The target was the HTH-type transcriptional regulator LeuO from Pseudomonadota.

Target sequence: MHNIDIESVDLNLLRVFVALIEEGGASRAALRLGVTQPAVSAALARLREIYADPLFERTGRGLRPTVRANELAPLIGEALNRCRQALALSVAGKDIKGRTITVGLSDDAEIALGQGLLALVDKHLDGLRILFRQTHSGLVQDMLMRHQVDIAVSAGGLSSP

Starting binder sequence: SRKEELLKRYEELFESDGLYIFYRTDDPDKPIKPINPKDPGKLKVFEDGGSDGEQKIIEVILLLIKFLLEDDN

The predicted pose of the binder on its target:
Amino acid sequence: MHNIDIESVDLNLLRVFVALIEEGGASRAALRLGVTQPAVSAALARLREIYADPLFERTGRGLRPTVRANELAPLIGEALNRCRQALALSVAGKDIKGRTITVGLSDDAEIALGQGLLALVDKHLDGLRILFRQTHSGLVQDMLMRHQVDIAVSAGGLSSP
Amino acid sequence: SRKEELLKRYEELFESDGLYIFYRTDDPDKPIKPINPKDPGKLKVFEDGGSDGEQKIIEVILLLIKFLLEDDN
């Protein structure tokens, strides 16, 4: 498929792509998505045709993304996030209902700040879902770029490799 | 308590400009931007209503959440 028409592509393939990036294996991705492993394998075969790239290579314990897959991950992650936003604009007209913002905090920061943040969100942004994910300064840049968190709180600046 | 002890630590980081809040942008030259919650720039800050450090940190996070929600629309 040399010229890709978005209308001819099953967009659920993008959900499979993200699950493979984040889980690192077809079995775990299938479990997360609630589908069979053959369904994940079929979706990956279709993704390979679409992008003309293996996207993932077998390792001894799972799948490793190719350079191409790592370049695609932030784009596809952003596309799915915008789809979630569009769904949150459902019949009730609430722009934020059902949306999720993921906040990266260390365990200590979550203990110190988490409850206060959730209380303020409930007061001012009713309907918004907050997820906390554990971070530290060495992971912040990667987690932001891979869309694993939307916001990260860190002591000091970013740790660069 | 443990929460109070940890909050005091984060308040000290806030006062010393050692605490940062990061978010992703669409700017390829600056894909990640830091915010110092003590000086949030163009973000609006609520009136003081609790401990200075805790309330200000949480308010900047809230305002950044609102900014990200509005910017993505």
């Amino acid at each position: 498929m040399h010229n890709i028409d978005i209308e001819s592509v099953d967009l659920n393939l993008l959900r499979v792509f993200v699950a493979l990036i984040e889980e690192g294996g077809a079995s775990r991705a299938a479990l997360r998505l609630g589908v069979t492993q053959p369904a994940v394998s079929a979706a990956l075969a279709r993704l390979r045709e679409i992008y003309a790239d293996p996207l993932f290579e077998r390792t001894g314990r799972g799948l490793r993304p190719t350079v191409r897959a790592n370049e695609l991950a932030p784009l596809i992650g952003e596309a799915l996030n915008r789809c979630r936003q569009a769904l949150a604009l459902s019949v009730a007209g609430k722009d934020i209902k059902g949306r999720t913002i993921t906040v990266g905090l260390s365990d200590d920061a979550e203990i110190a700040l988490g409850q206060g943040l959730l209380a303020l969100v409930d007061k001012h942004l009713d309907g918004l879902r907050i997820l906390f994910r554990q971070t530290h300064s060495g992971l912040v840049q990667d987690m932001l770029m891979r869309h694993q968190v939307d916001i990260a709180v860190s002591a000091g600046g970013l740790s660069s490799p | 308590s443990r929460k109070e002890e940890l909050l005091k630590r984060y308040e000290e980081l806030f006062e010393s400009d050692g605490l940062y809040i990061f978010y992703r942008t669409d700017d390829p030259d600056k894909p990640i931007k830091p915010i110092n919650p003590k000086d949030p720039g163009k973000l609006k800050v609520f009136e003081d209503g609790g401990s200075d450090g805790e309330q200000k940190i949480i308010e900047v996070i809230l305002l950044l959440i609102k900014f990200l929600l509005e910017d993505d629309n």

All structures and effects described here came from computation, and none was measured by experiment.

The first variant gave the binder tyrosine in place of Arg9, isoleucine in place of Leu62 and glutamate in place of Leu69. The modelled interaction got much weaker. Arg9, in the first helix, lost its salt bridge to the target's Asp108. The two leucines, in the second helix, had covered a largely hydrophobic patch including the target's Ile101, Leu120, Val121, Leu125 and Leu128. Neither replacement kept a stable contact and the binder shifted, plausibly in part because a carboxylate suits such a surface poorly.

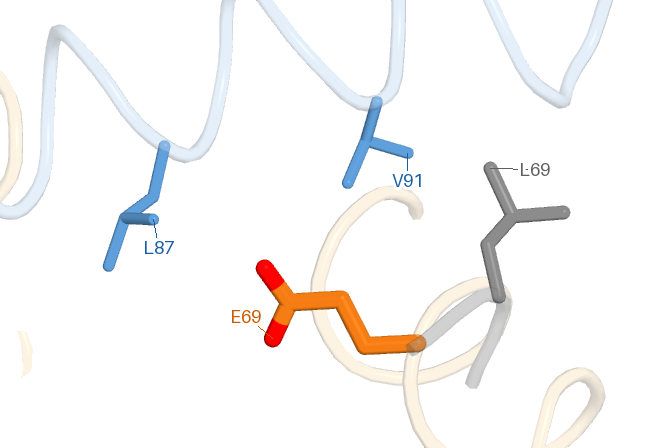
Glutamate in place of Leu69 near the target's Leu87 and Val91, with the old side chain gray, the new one orange and target residues blue. These views use one predicted model apiece and draw its polar contacts as dashes; some don't hold up in repeat predictions, and the text doesn't count them.

Next came isoleucine in place of Arg2 and glutamine in place of Tyr20, which were predicted to weaken binding greatly. Arg2 had only grazed the target, whereas Tyr20, in the binder's first strand, had paired its backbone with the target's Ser154 and rested against Gly156. The new complex could not be placed reliably, so its contacts offered no explanation.

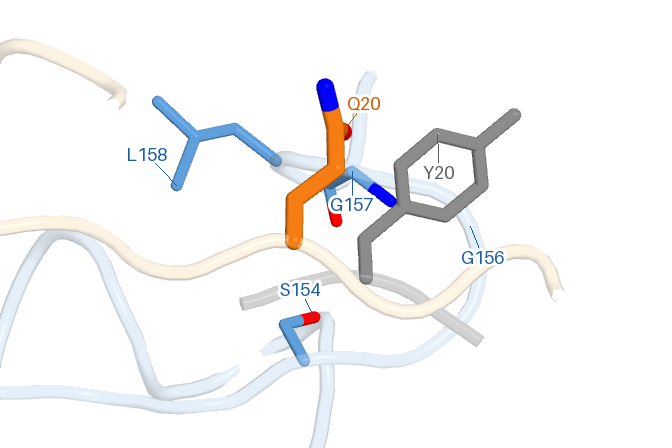
Glutamine in place of Tyr20, with the target's Ser154 and Gly156 to Leu158.

With glutamate in place of Leu6, methionine in place of Ile32 and tyrosine in place of Ile58, the modelled interface deteriorated. Glu6 brought a negative charge close to the target's Asp108, a likely repulsion. Tyr58 lost the isoleucine's hold on the target's Gly116, Leu117 and Leu120, perhaps being too bulky. Met32, in the second strand, exchanged the target's Met145 for Leu158.

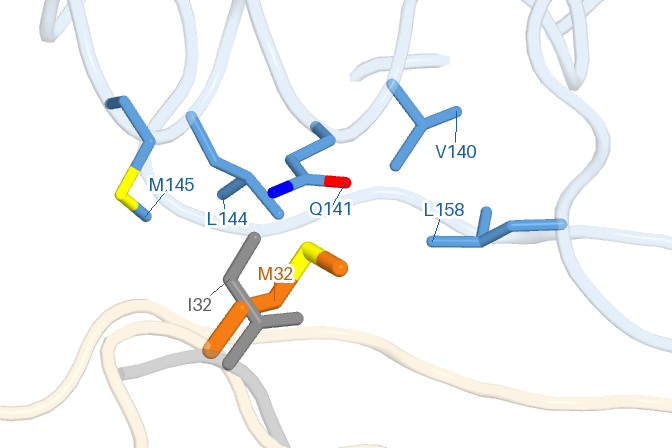
Methionine in place of Ile32, with the target's Gln141, Leu144, Met145 and Leu158.

Tyrosine in place of Phe22 and alanine in place of Tyr23 left predicted binding about the same. Tyr22 retained the backbone pairing with the target's Ala152 and added a hydrogen bond to the backbone of Leu158, but lost contact with Val140. Position 23 stayed marginal with either side chain.

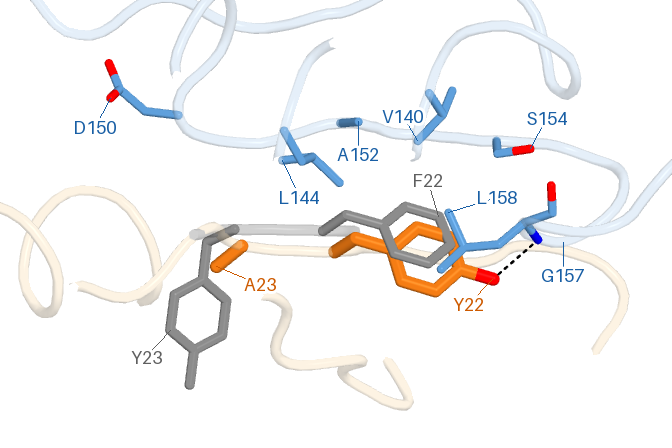
Tyrosine in place of Phe22 and alanine in place of Tyr23, with the target's Val140, Leu144, Ala152 and Leu158.

Phenylalanine in place of Leu19, methionine in place of Ile57 and leucine in place of Ile58 made the modelled interaction weaker. Phe19 kept the target's Val153 and also reached Leu113, Met57 remained peripheral, and Leu58 traded the target's Leu120 for Leu113. These modest rearrangements did not explain the decline.

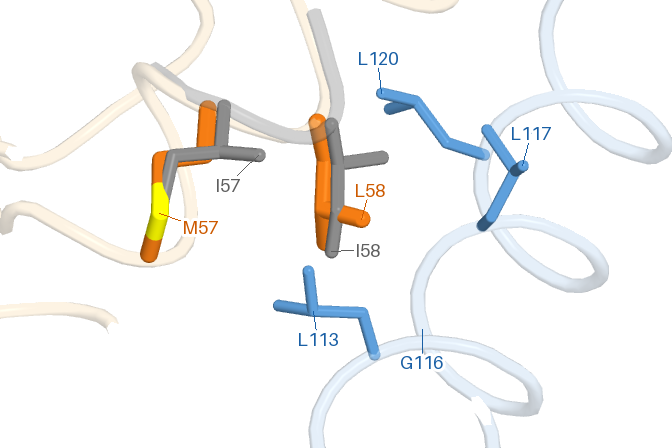
Leucine in place of Ile58 and methionine in place of Ile57, with the target's Leu113, Gly116, Leu117 and Leu120.

The modelled interface deteriorated sharply with isoleucine in place of Lys3, tyrosine in place of Phe46 and isoleucine in place of Leu69. Position 3 left the target's Ile111, and the binder's nearby Leu6 and Tyr10 also shed contacts. Ile69 failed to hold the leucine's patch, suggesting that shape mattered there as well as hydrophobicity. Loop position 46 had no lasting contact before or after.

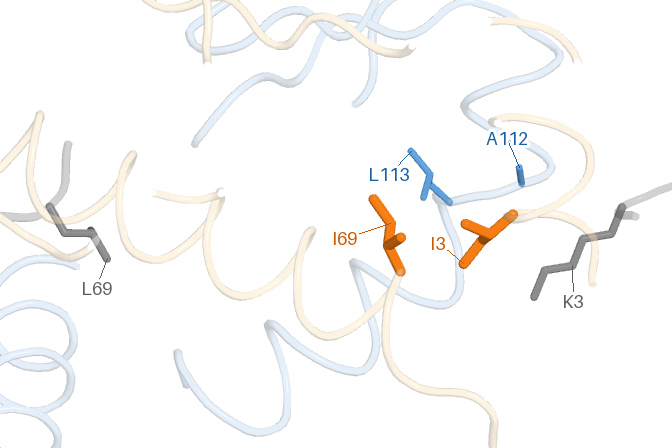
Isoleucine in place of both Leu69 and Lys3, with the target's Ala112 and Leu113.

Aspartate in place of Leu13, tyrosine in place of Ile32 and leucine in place of Ile58 were predicted to weaken binding. The short, charged Asp13 largely gave up the leucine's nonpolar contact with the target's Ala155. Tyr32 added a hydrogen bond to the target's Gln141, and Leu58 added a contact with Leu113. However, the binder's Arg24 lost hydrogen bonds to the target's Leu144, His147 and Val149 while settling against Asp150.

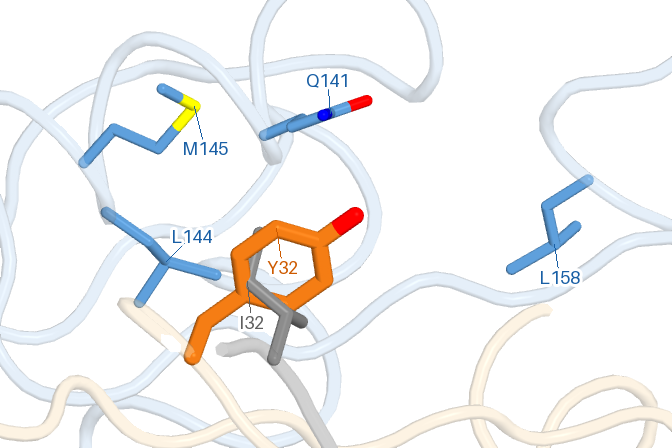
Tyrosine in place of Ile32, with the target's Gln141, Leu144, Met145 and Leu158.

Tyrosine in place of Phe46, now with glutamate in place of Asp72, made little difference to the modelled interaction. Position 46 again stayed clear of the target. Glu72 lost the aspartate's contacts, including a salt bridge to the target's Arg99, so this pairing at the end of the second helix appeared dispensable.

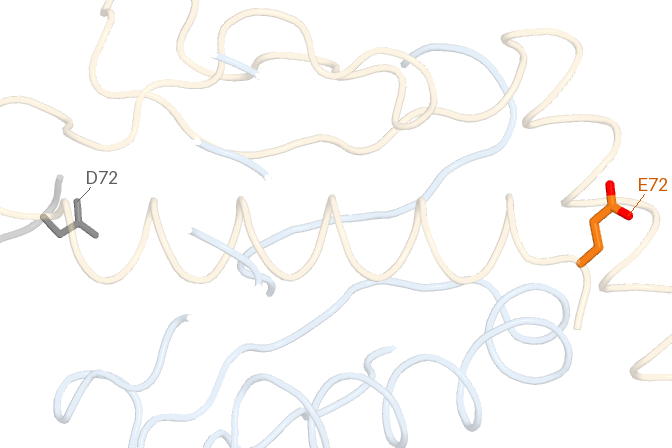
Glutamate in place of Asp72, with no target residue close enough to draw.

Another variant carried phenylalanine in place of Lys3, glutamine in place of Tyr20 and phenylalanine in place of Lys66, and predicted binding became far weaker. Gln20 preserved the backbone pairing with the target's Ser154, and Phe66 added Ala88 to its contact with Leu125. The visible damage lay along the first helix, where Phe3 and Leu6 let go of the target's Ile111, and Arg9 lost its salt bridge to Asp108.

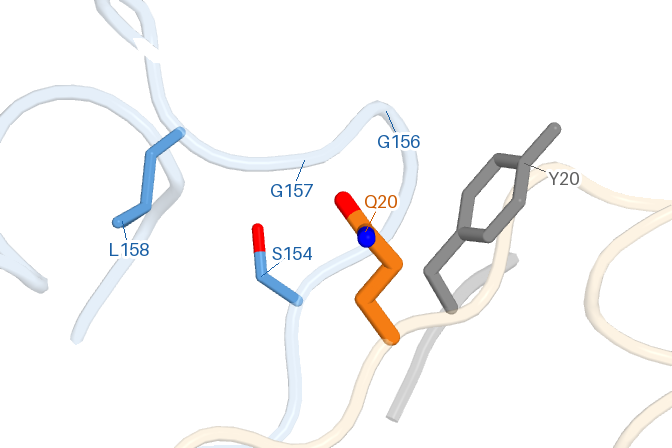
Glutamine in place of Tyr20, with the target's Ser154 and Gly156 to Leu158.

Isoleucine in place of Leu6, arginine in place of Tyr23 and isoleucine in place of Phe46 weakened the modelled interaction. Ile6 still touched the target's Asp108 and Ile111, and the other two positions remained marginal or out of contact. The binder's Tyr10 and Arg24 lost hydrogen bonds, but no particular edit could be blamed.

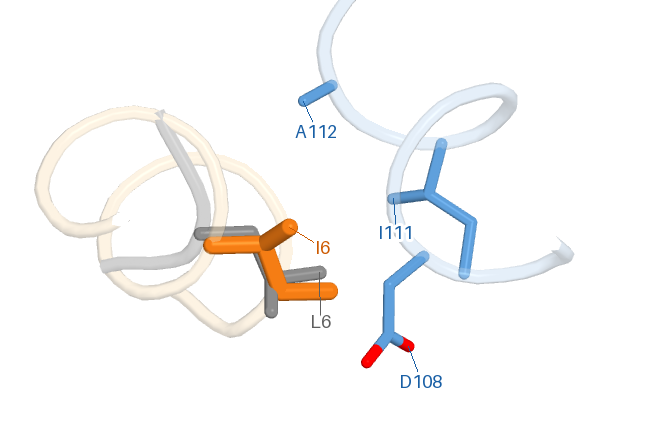
Isoleucine in place of Leu6, with the target's Asp108, Ile111 and Ala112.

Predicted binding held steady with arginine in place of Leu7 and isoleucine in place of Phe22. Arg7 leaned against the target's Ala112, which the leucine had only brushed. Ile22 kept the backbone pairing with Ala152 and lay against the target's Val140, Leu144 and Leu158, so an aromatic ring seemed unnecessary there.

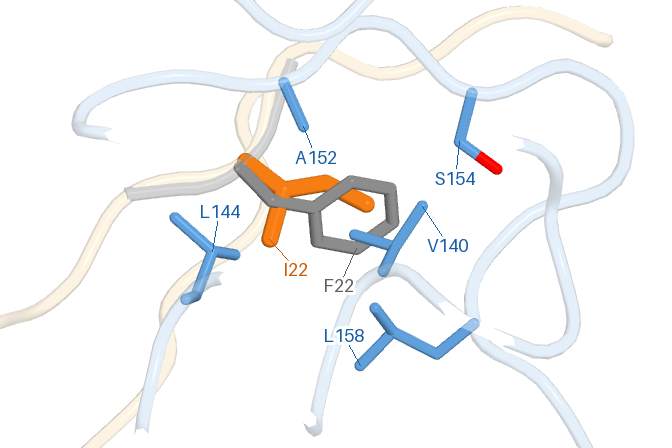
Isoleucine in place of Phe22, with the target's Val140, Leu144, Ala152 and Leu158.

Lysine in place of Gly18, isoleucine in place of Phe22 and leucine in place of Phe46 left the modelled interface about as good as before. Although the binder shifted, Lys18, in the loop before the first strand, kept the glycine's hydrogen bond to the target's Gly156, a backbone link needing no particular side chain. Ile22 again filled the hydrophobic site, and Leu46 stayed away from the target.

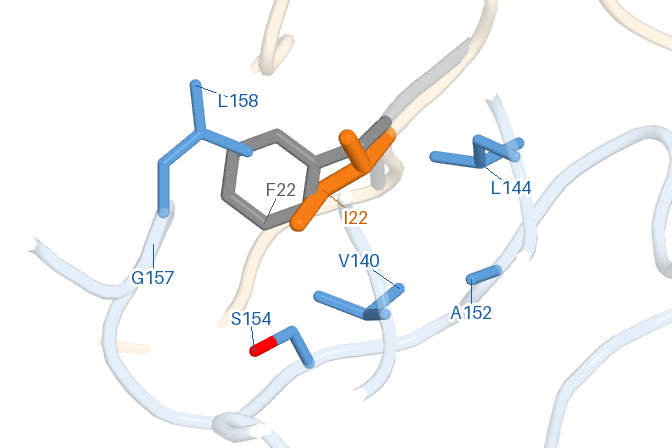
Isoleucine in place of Phe22, with the target's Val140, Leu144, Ser154 and Leu158.

Alanine in place of Leu6 and leucine in place of Ile58 were predicted to strengthen binding, and this variant replaced the starting binder as the best design so far. Ala6 left the target's Asp108 and sat against Ile111 and Ala112, where a small side chain may have fitted more easily. Leu58 again exchanged the target's Leu120 for Leu113. Because that edit had also appeared in two variants predicted to be weaker, the alanine was a tempting explanation, but neither was tried alone.

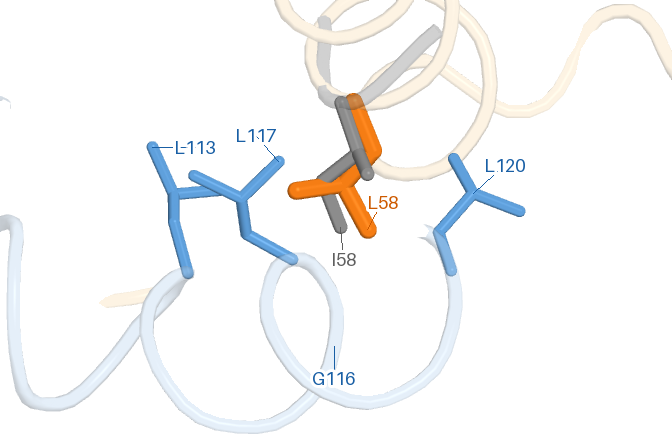
Leucine in place of Ile58, with the target's Leu113, Gly116, Leu117 and Leu120.

On this new background, isoleucine in place of Leu7 and phenylalanine in place of Tyr20 had no clear effect on predicted binding. Ile7 touched the target's Ala112 as the leucine now did. Phe20 lost contact with Gly156 but stayed paired with the target's Ser154, suggesting that the tyrosine hydroxyl was not needed.

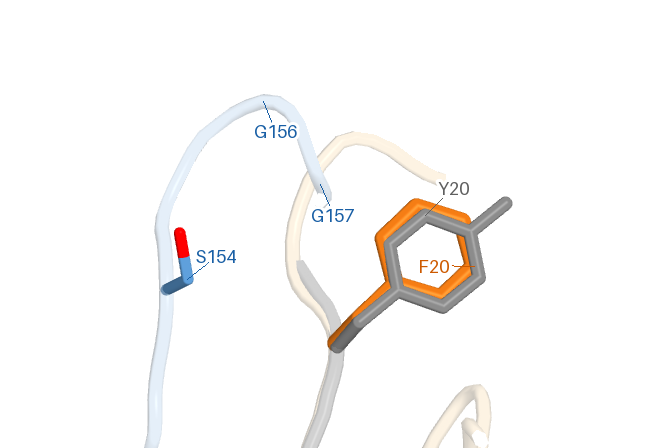
Phenylalanine in place of Tyr20, with the target's Ser154, Gly156 and Gly157.

With isoleucine in place of Leu7, lysine in place of Gly18 and tyrosine in place of Glu54, the modelled interaction got stronger, and all three edits were carried forward in the best design so far. Ile7 and Lys18 kept the existing contacts. Glu54, in the second helix, had hardly reached the target, whereas Tyr54 lay against Leu113 and hydrogen-bonded to the backbone of Ala112. A ring with a polar tip could serve both partners, making it the likeliest contributor, though it was not isolated. The binder's Lys3 also gained a hydrogen bond to the target's Gln115.

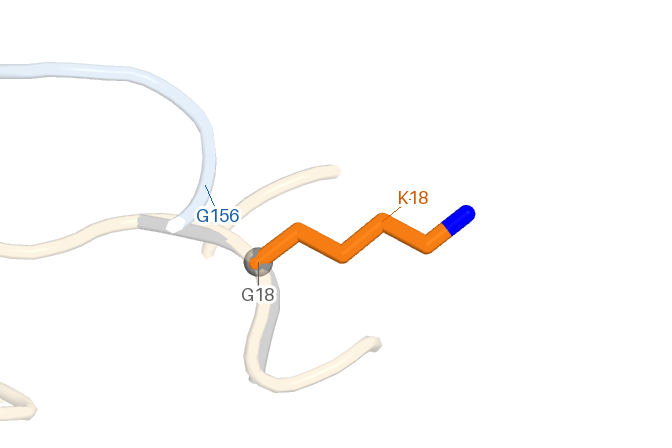
Lysine in place of Gly18, beside the target's Gly156.

Lysine in place of Arg9, aspartate in place of Glu12 and valine in place of Pro37 left the modelled interaction essentially unchanged. Lys9 maintained the salt bridge to the target's Asp108, so either positive side chain seemed adequate. The other two positions never engaged the target steadily.

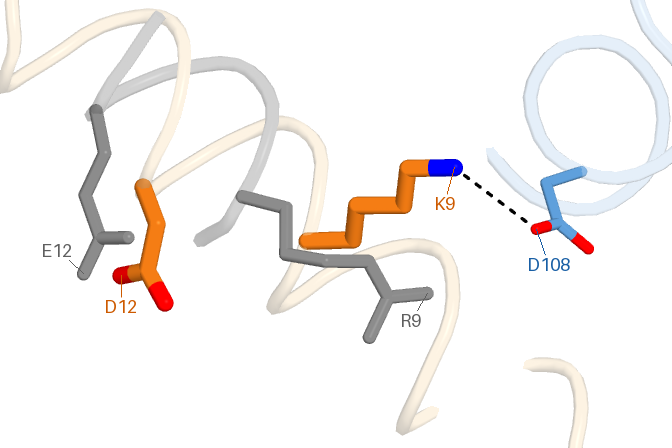
Lysine in place of Arg9 and aspartate in place of Glu12, with the target's Asp108.

Asparagine in place of Asp26, arginine in place of Lys33 and valine in place of Pro37 brought no appreciable change in predicted binding. None of these loop and second-strand positions held a lasting contact, and small gains elsewhere came with small losses.

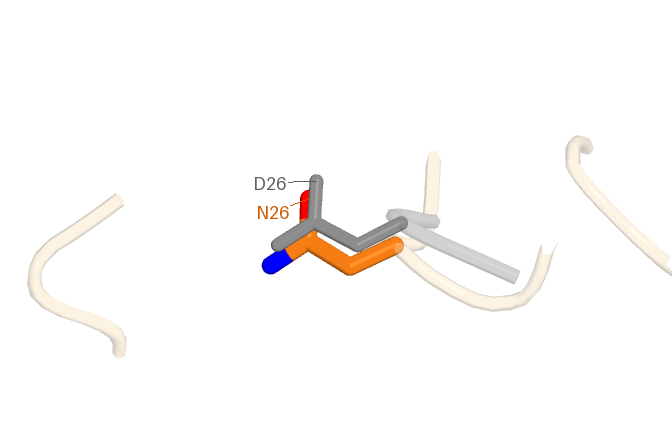
Asparagine in place of Asp26, with no target residue within drawing range.

The modelled interface deteriorated with leucine in place of Lys18, valine in place of Ile21 and serine in place of Tyr54. Leu18 kept the backbone bond to the target's Gly156, and position 21 remained marginal. Ser54 lost the hydrogen bond to the target's Ala112 and most of the contact with Leu113, probably because it was too short. That supported a role for the tyrosine without proving it.

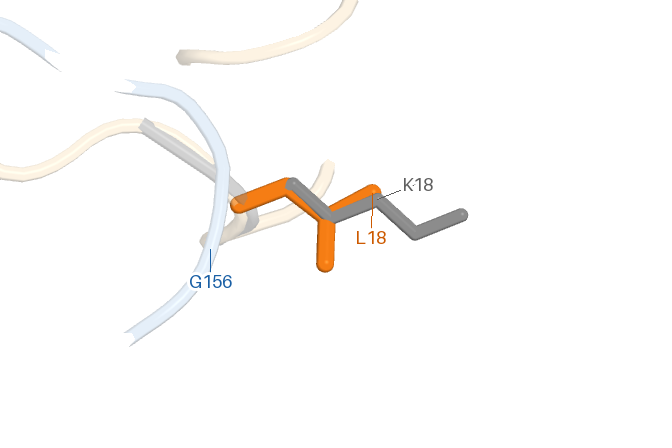
Leucine in place of Lys18, beside the target's Gly156.

Lysine in place of Arg9 together with phenylalanine in place of Tyr20 neither strengthened nor weakened predicted binding noticeably. These conservative edits preserved the salt bridge to the target's Asp108 and the backbone pairing with Ser154, and Phe20 rested against Gly156.

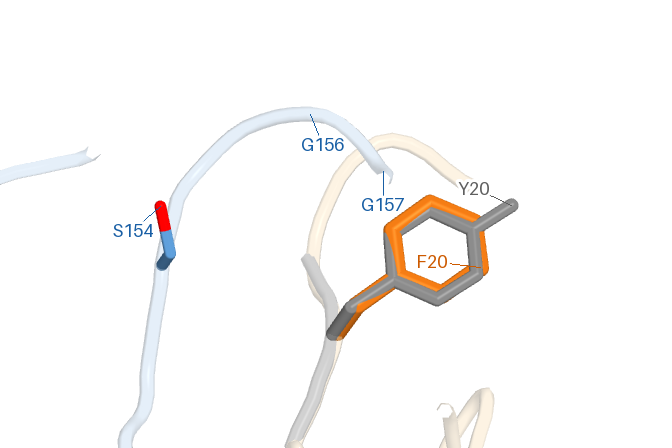
Phenylalanine in place of Tyr20, with the target's Ser154, Gly156 and Gly157.

The best design overall therefore differed from the start in carrying Ala6, Ile7, Lys18, Tyr54 and Leu58. Its interface was modelled with confidence, and its predicted binding was far stronger than the starting binder's.

Final binder sequence: SRKEEAIKRYEELFESDKLYIFYRTDDPDKPIKPINPKDPGKLKVFEDGGSDGYQKILEVILLLIKFLLEDDN

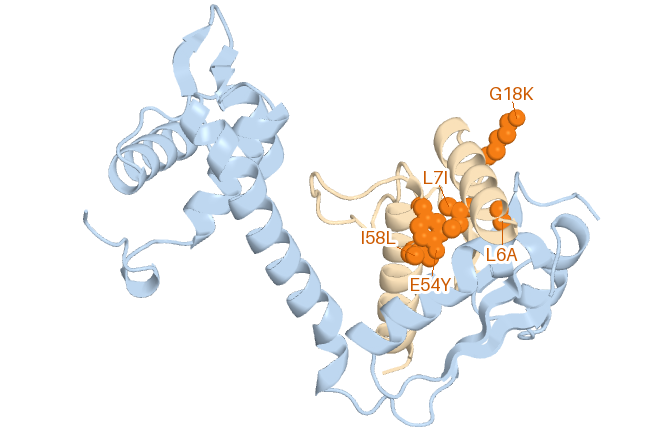
The final complex, with the target pale blue, the binder pale orange and the side chains that differ from the start as orange spheres.

Taken together, the predictions favored a binder that paired a strand with the target's Ala152 to Gly156 and laid two helices against the surrounding surface. Along that strand, they favored an aromatic residue at binder position 20 and accepted phenylalanine, tyrosine or isoleucine at 22. The binder's Arg24, never edited, met the target's Asp150, while Ile32 covered Leu144 and Met145.

In the first helix, the predictions favored lysine at 3, alanine at 6 and a positive charge at 9 opposite the target's Asp108, with Tyr10 and Leu13 retained. In the second, they favored tyrosine at 54 against the target's Ala112 and Leu113, and leucines at 58, 62 and 69 along the hydrophobic surface extending to Leu128.

The predictions argued against acidic residues at binder positions 6, 13 and 69, hydrophobic replacements for Lys3, glutamine at 20, serine at 54, tyrosine at 58, and even isoleucine at 62 or 69. Each of these came with other edits, so the individual warnings remained inferences.